Biochemist: This site on ribonuclease HII from an unclassified Campylobacter offers an exposed strand edge and hydrophobic side chains, flanked by charged helices. How does a 72-residue minibinder replace the water there without stranding polar groups?

The target: MIGIDEAGRGAFAGPLVLAACKLKININELNDSKKLSAKKRENLYEIIKQNSDYLVVFVDNEYIDLNGIRAAYQKALGEIIEHFEKDELLFDGNTDYGMGIKTLINADEIEPCVMAASILAKVSRDNFMANLDDNLYDYKSHKGYGTKTHIEAIKIHGLSLLHRRSFCAKYSR

The starting binder: MRRRRVVARRTERLRSPRTGEEQPITVFQLVDDEGGVTELIRPATDEDMRAPNPDDLDPALANSRLFRALLR

Predicted structure:
């Protein structure tokens, strides 16, 4: 079984990130549905990378604006299907975006490989946002999501090249 | 699915900031027929490790925020 999950669906800036993960070992912490701390998630991120076959797919904000969010999911899922056996995939959520893969609502709480994919997607995206060369929007704090602080920065500085204009243009000017 | 091609490929031995352990990964940059860019990360395969990196870093990858974030 190969788990899929995403990060950054609703963000005003930065990429949509999907991850697929096939675990090579049993990682006991992934069998517990308890909410993970940021520190624990970072630790598991390293363990998962060392003990899985995985793919992390970044679809940038320009793709999302040009084609829409549904197309961005289809693009990332298409790359995952090219890399892994389609019949082994399980995507967290209620829609497969027409890609012909299995889905399960709350799969990240049920299947360890989907929890692993969730960690890969979130930590990879958070690291991307934190390592941006940015002095205007404070992406490391809000990871591109529409917090009060982010909206205030948009009102002052306008939209950057990393913003999803279709999501947040109304806050500029 | 739109036809796409790999425009940059590079294998790096990244150091875990937590453990110090090196993890070889491969980064791909893909472009489709309409100019849409997608970036992929996977564990380096045996084939990836045998293939040499290009002598010069591809300008598209050098300007990639993902690739620059990986090198930090």
């Amino acid at each position: 079984m190969i788990g899929i999950d995403e990060a950054g669906r609703g963000a005003f800036a930065g990429p949509l990130v999907l991850a697929a993960c096939k675990l090579k070992i049993n990682i006991n912490e992934l069998n517990d549905s308890k909410k993970l701390s940021a520190k624990k998630r970072e630790n598991l991120y390293e363990i998962i990378k060392q003990n899985s076959d995985y793919l992390v797919v970044f679809v940038d904000n320009e793709y999302i604006d040009l084609n829409g969010i549904r197309a961005a999911y289809q693009k990332a899922l298409g790359e995952i299907i090219e890399h892994f056996e389609k019949d082994e995939l399980l995507f967290d959520g209620n829609t497969d975006y027409g890609m012909g893969i299995k889905t399960l609502i709350n799969a990240d709480e049920i299947e360890p490989c989907v929890m692993a994919a969730s960690i890969l997607a979130k930590v990879s995206r958070d690291n991307f946002m934190a390592n941006l060369d940015d002095n205007l929007y404070d992406y490391k704090s809000h990871k591109g999501y529409g917090t009060k602080t982010h909206i205030e920065a948009i009102k002052i500085h306008g939209l950057s090249l990393l913003h999803r204009r279709s999501f947040c243009a109304k806050y500029s000017r | 699915m739109r036809r796409r091609r790999v425009v940059a490929r590079r294998t790096e031995r990244l150091r875990s900031p937590r453990t110090g352990e090196e993890q070889p990964i491969t980064v791909f940059q893909l472009v489709d027929d309409e100019g849409g860019v997608t970036e992929l990360i996977r564990p380096a395969t045996d084939e990836d490790m045998r293939a040499p990196n290009p002598d010069d870093l591809d300008p598209a990858l050098a300007n990639s925020r993902l690739f620059r974030a990986l090198l930090r």

Structural biologist: Its third strand pairs with the target backbone at V56 and F58, while its second helix covers target F58 and F128. All structures here are models, and all binding effects are predictions from scoring them, not measurements.

Biochemist: Predict the consequence of I41->F for target engagement.

Structural biologist: Probably much weaker engagement. Binder I41 makes a backbone hydrogen bond with target V56 and rests against F58. The variant cannot be placed reliably, so I can only suspect that the ring crowds the paired strands.

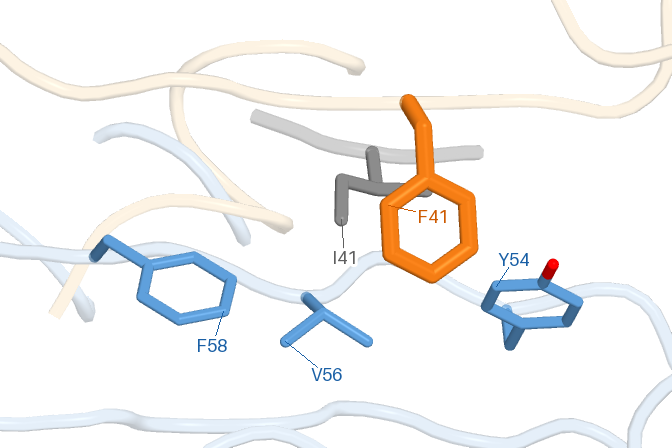
Binder I41->F overlaid on the earlier pose near target Y54, V56 and F58, with the old side chain gray, the new one orange and target residues blue. The close-ups each come from a single predicted structure, whose polar contacts are dashed; the text follows the consensus of the predictions, so the two can differ.

Biochemist: Do S16->R and R72->Q weaken the interaction?

Structural biologist: Yes, the predicted interaction is far weaker. Binder S16 hydrogen-bonds to target E46, and binder R72 lies against target N131. Again the pose is uncertain, and neither substitution can be singled out.

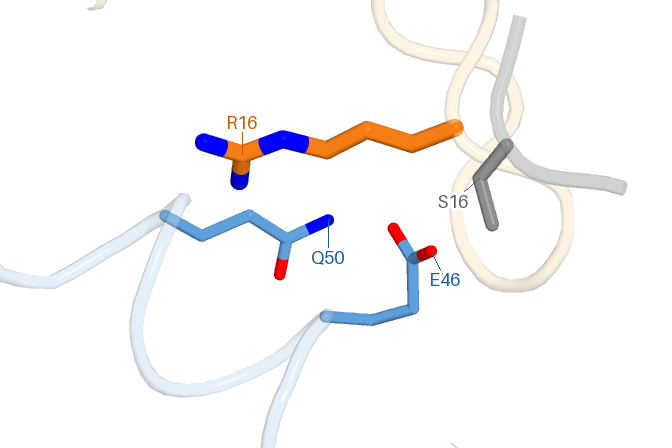
Binder S16->R overlaid on the earlier pose near target E46 and Q50.

Biochemist: Is the effect of E39->A on affinity positive, negative, or null?

Structural biologist: Strongly positive in the prediction, giving a new running best. Both residues pair with target F58 through the backbone. Elsewhere, binder E34 gains contacts with target Y63 and N67, while binder R2 loses N67 and binder R65 loses F128. Perhaps a long, charged side chain burdens this strand pairing, and alanine relieves it.

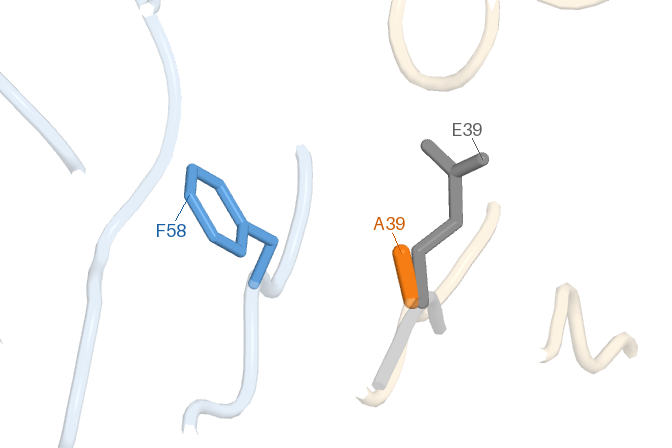
Binder E39->A beside target F58.

Biochemist: What do L40->R and A69->V do to engagement?

Structural biologist: They probably weaken it greatly. Binder L40 sits against target V57 and E79. Arginine keeps those contacts, reaches L55 and forms a salt bridge with E79. In the second helix, valine keeps alanine's contact with target F128 and adds N131. Burying charge beside hydrophobic residues may cost more than the bridge repays, or valine may suit the helix poorly.

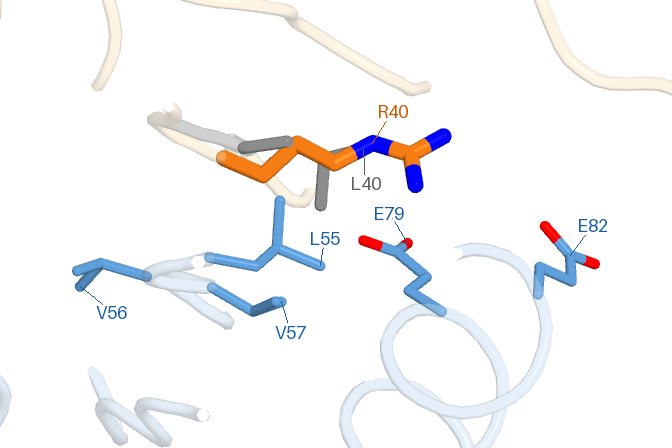
Binder L40->R among target L55, V57 and E79.

Biochemist: Is the interaction weakened by Q29->E with D33->E?

Structural biologist: Yes, it is predicted to weaken. Neither position, in the second strand and the following loop, holds a steady target contact before or after. Binder Q23 loses its hydrogen bonds to target E46, and binder E34 leaves target Y63, suggesting an indirect effect.

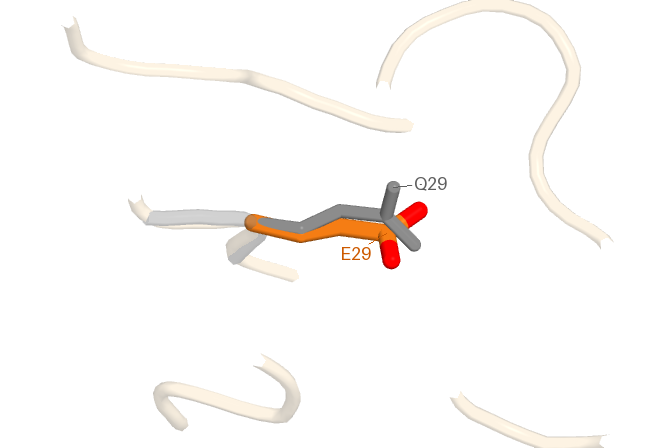
Binder Q29->E, with no target residue near enough to draw.

Biochemist: Are F28->L and A51->Q positive, negative, or null together?

Structural biologist: Positive for predicted affinity, and both join the running best. These strand and loop positions have no stable target contact in either form. However, binder T38 now meets target V59, binder L40 meets L55, and binder R65 meets L161, while binder E34 releases Y63 and N67. The binder may settle differently, though I cannot say which substitution is responsible.

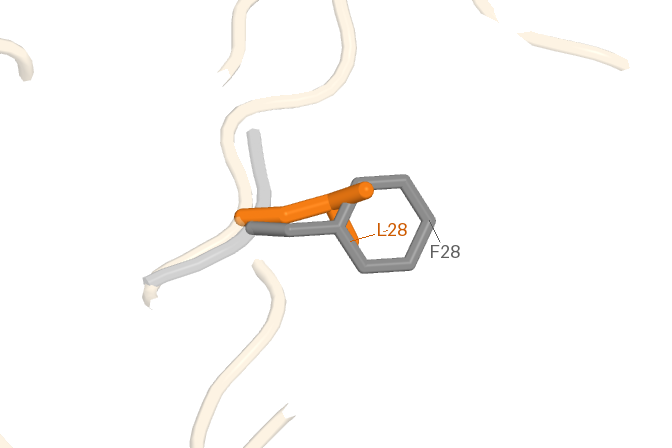
Binder F28->L, with no target residue within drawing range.

Biochemist: Predict engagement after P54->D.

Structural biologist: Probably weaker. Neither residue at this loop position engages the target steadily. Binder R65 loses target L161, although binder R72 gains N131. Proline restricts the backbone, so replacing it might loosen the loop leading toward the second helix.

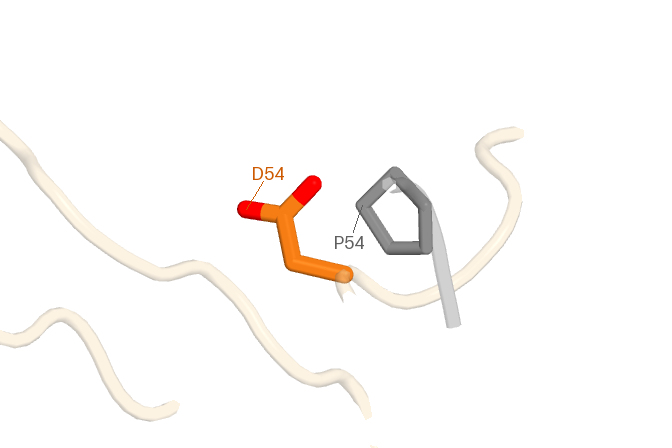
Binder P54->D, with no target residue close enough to show.

Biochemist: Does L14->R weaken the interaction?

Structural biologist: Yes, in the model it does. This loop position has no persistent target contact with either side chain, and binder L66 loses its contact with target D60. Leucine might support the binder's own fold, but the contacts leave the cause open.

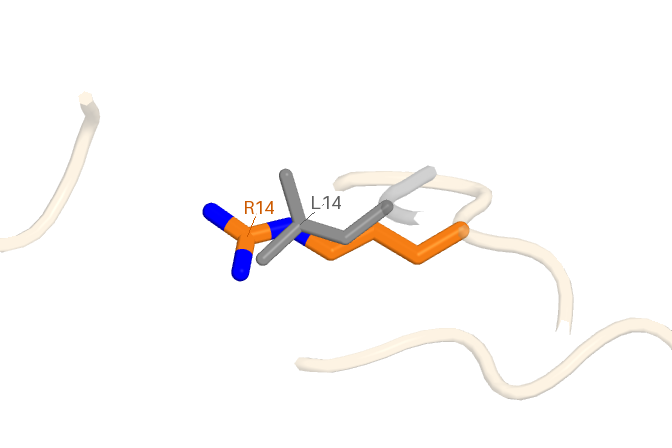
Binder L14->R, with no target residue near enough to draw.

Biochemist: Is Q29->E alone positive, negative, or null?

Structural biologist: Strongly negative for computed affinity. The position still makes no steady target contact, and binder E34 even regains target Y63 and N67, so the contacts do not explain it. Both steps with glutamate here fare worse, and this one isolates it.

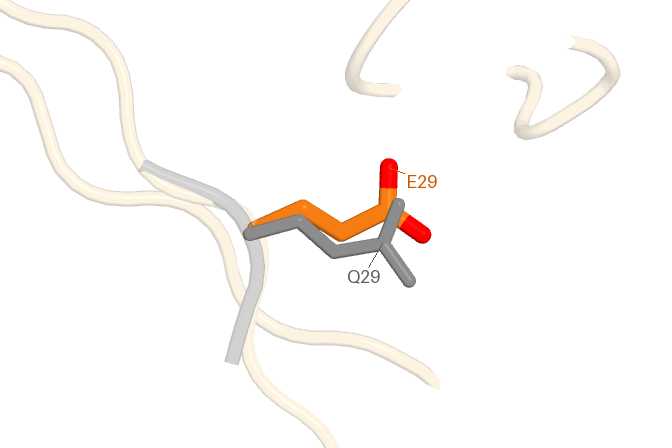
Binder Q29->E as a single substitution, with no target residue within drawing range.

Biochemist: What follows for engagement from R2->K and E22->L?

Structural biologist: It probably weakens. Binder R2 hydrogen-bonds to target N67 in the running best, and lysine does not, despite keeping the charge. Binder E22 only grazes target Q50, and leucine finds no lasting partner. Arginine's reach may matter, but so may exposing a hydrophobic loop residue.

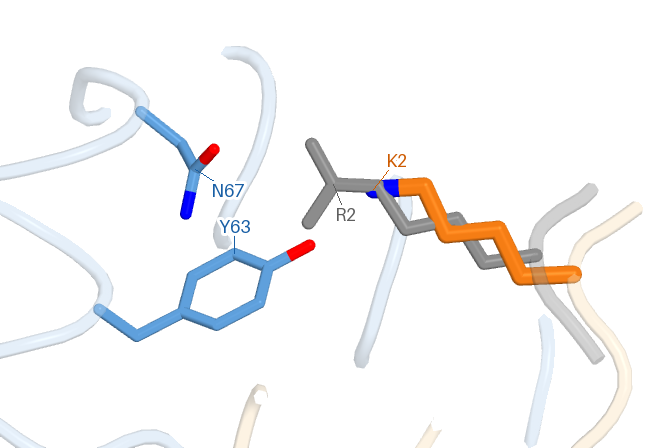
Binder R2->K near target Y63 and N67.

Biochemist: Does R72->L weaken the interaction?

Structural biologist: Yes, a weaker interaction is expected. The binder's terminal arginine just brushes target N131, and leucine makes no steady contact. So faint a contact explains little, though a polar side chain may suit this exposed end better.

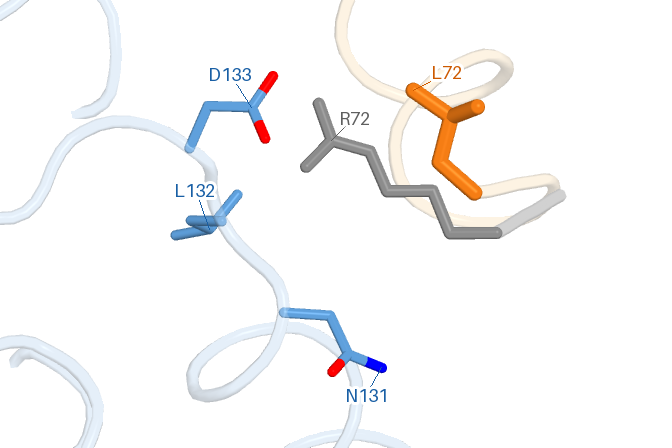
Binder R72->L near target N131, L132 and D133.

Biochemist: Is the effect of E12->Q with D48->E positive, negative, or null?

Structural biologist: Positive, by prediction, and the pair enters the running best. The positions lie in the first strand and first helix, without steady target contacts before or after. One substitution removes a negative charge, and the other brings a better helix former. Either might help, but the interface shows no reason.

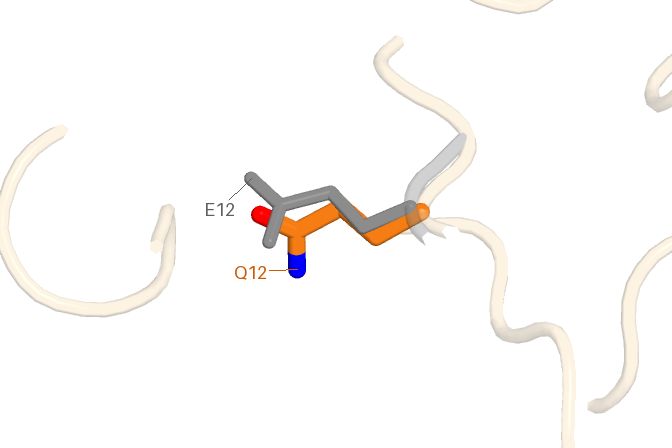
Binder E12->Q, with no target residue close enough to show.

Biochemist: Predict the consequence of R2->S and Q23->E.

Structural biologist: Probably no real change in engagement, so the running best stands. Serine drops the hydrogen bond to target N67. Binder Q23 hydrogen-bonds to target K49 and the E46 backbone and rests on Q50, whereas glutamate engages only K49, through packing and a salt bridge. That bridge may offset the losses, or the N67 bond may matter little.

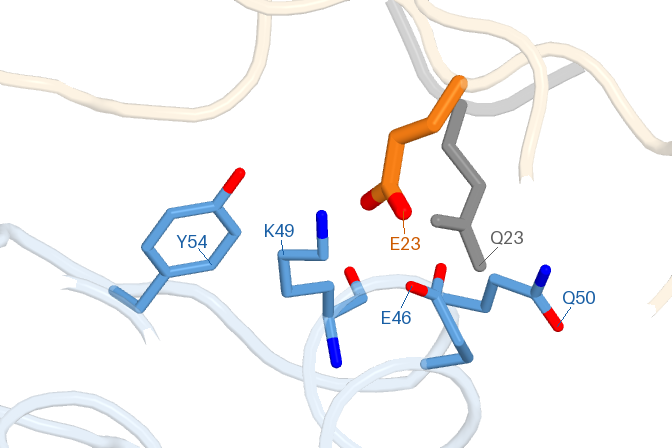
Binder Q23->E beside target E46, K49 and Q50.

Biochemist: Do P17->A and A39->V weaken the interaction?

Structural biologist: No, the predicted interaction is essentially unaffected, and neither is kept. The loop alanine loses proline's contact with target E46, and binder T38 leaves target V59. Valine preserves the backbone bond to target F58, which fits the idea that binder position 39 accepts compact, uncharged residues.

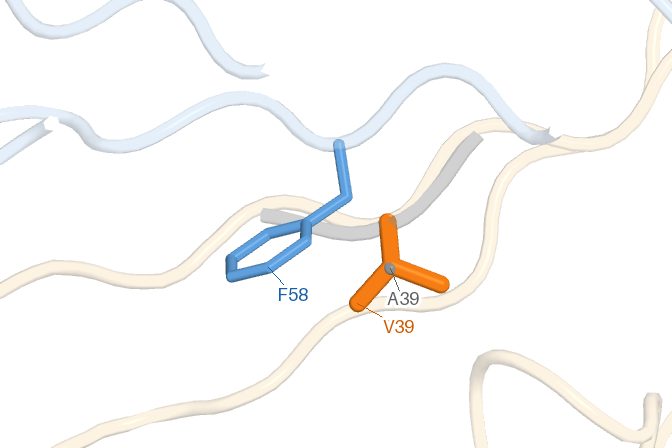
Binder A39->V beside target F58.

Biochemist: Are R42->F and A69->L positive, negative, or null?

Structural biologist: Strongly negative in the prediction. Binder R42, in the third strand, skims target Y54, L55 and H83, while phenylalanine packs against L55 and H83. Leucine trades alanine's contact with target F128 for L132, and binder L66 loses target D60. Extra bulk may displace the helix, but both enlargements of binder A69 come with another substitution, so that remains an inference.

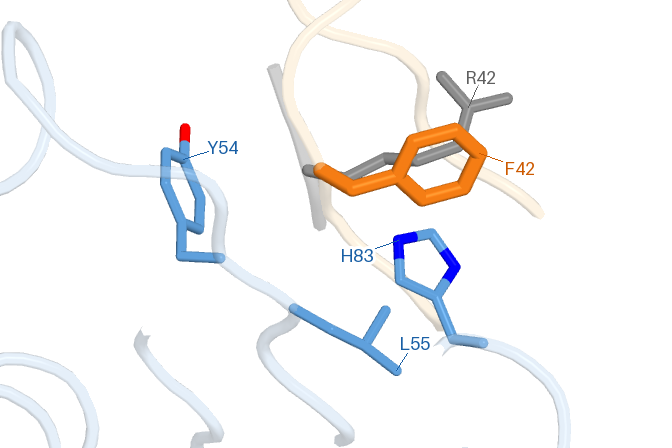
Binder R42->F near target Y54, L55 and H83.

Biochemist: Which design is best overall?

Structural biologist: The one carrying E12->Q, F28->L, E39->A, D48->E and A51->Q. It has a confidently modelled interface and is predicted to bind far better than the start.

Its sequence: MRRRRVVARRTQRLRSPRTGEEQPITVLQLVDDEGGVTALIRPATDEEMRQPNPDDLDPALANSRLFRALLR

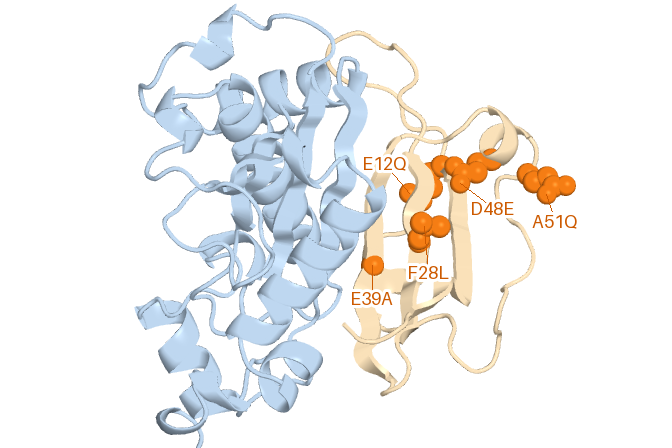
The final complex, with the target pale blue, the binder pale orange and side chains that differ from the start as orange spheres.

Biochemist: What does this target want from a binder?

Structural biologist: The predictions favor a strand that pairs with target V56 and F58, with a compact, uncharged residue at binder position 39 and aliphatic ones at 40 and 41. Binder L66, A69 and L70 cover the hydrophobic patch of target F58 and F128, and position 69 seems safest small. Around this core, binder R4 and D32 form salt bridges with target E79 and K75, and binder Q23 supplies a polar partner for K49.

They disfavor phenylalanine at binder position 41 and, less certainly, arginine at 40 or an aromatic ring at 42. Away from the main contacts, they favor keeping binder L14, P54 and R72, and avoiding glutamate at binder position 29.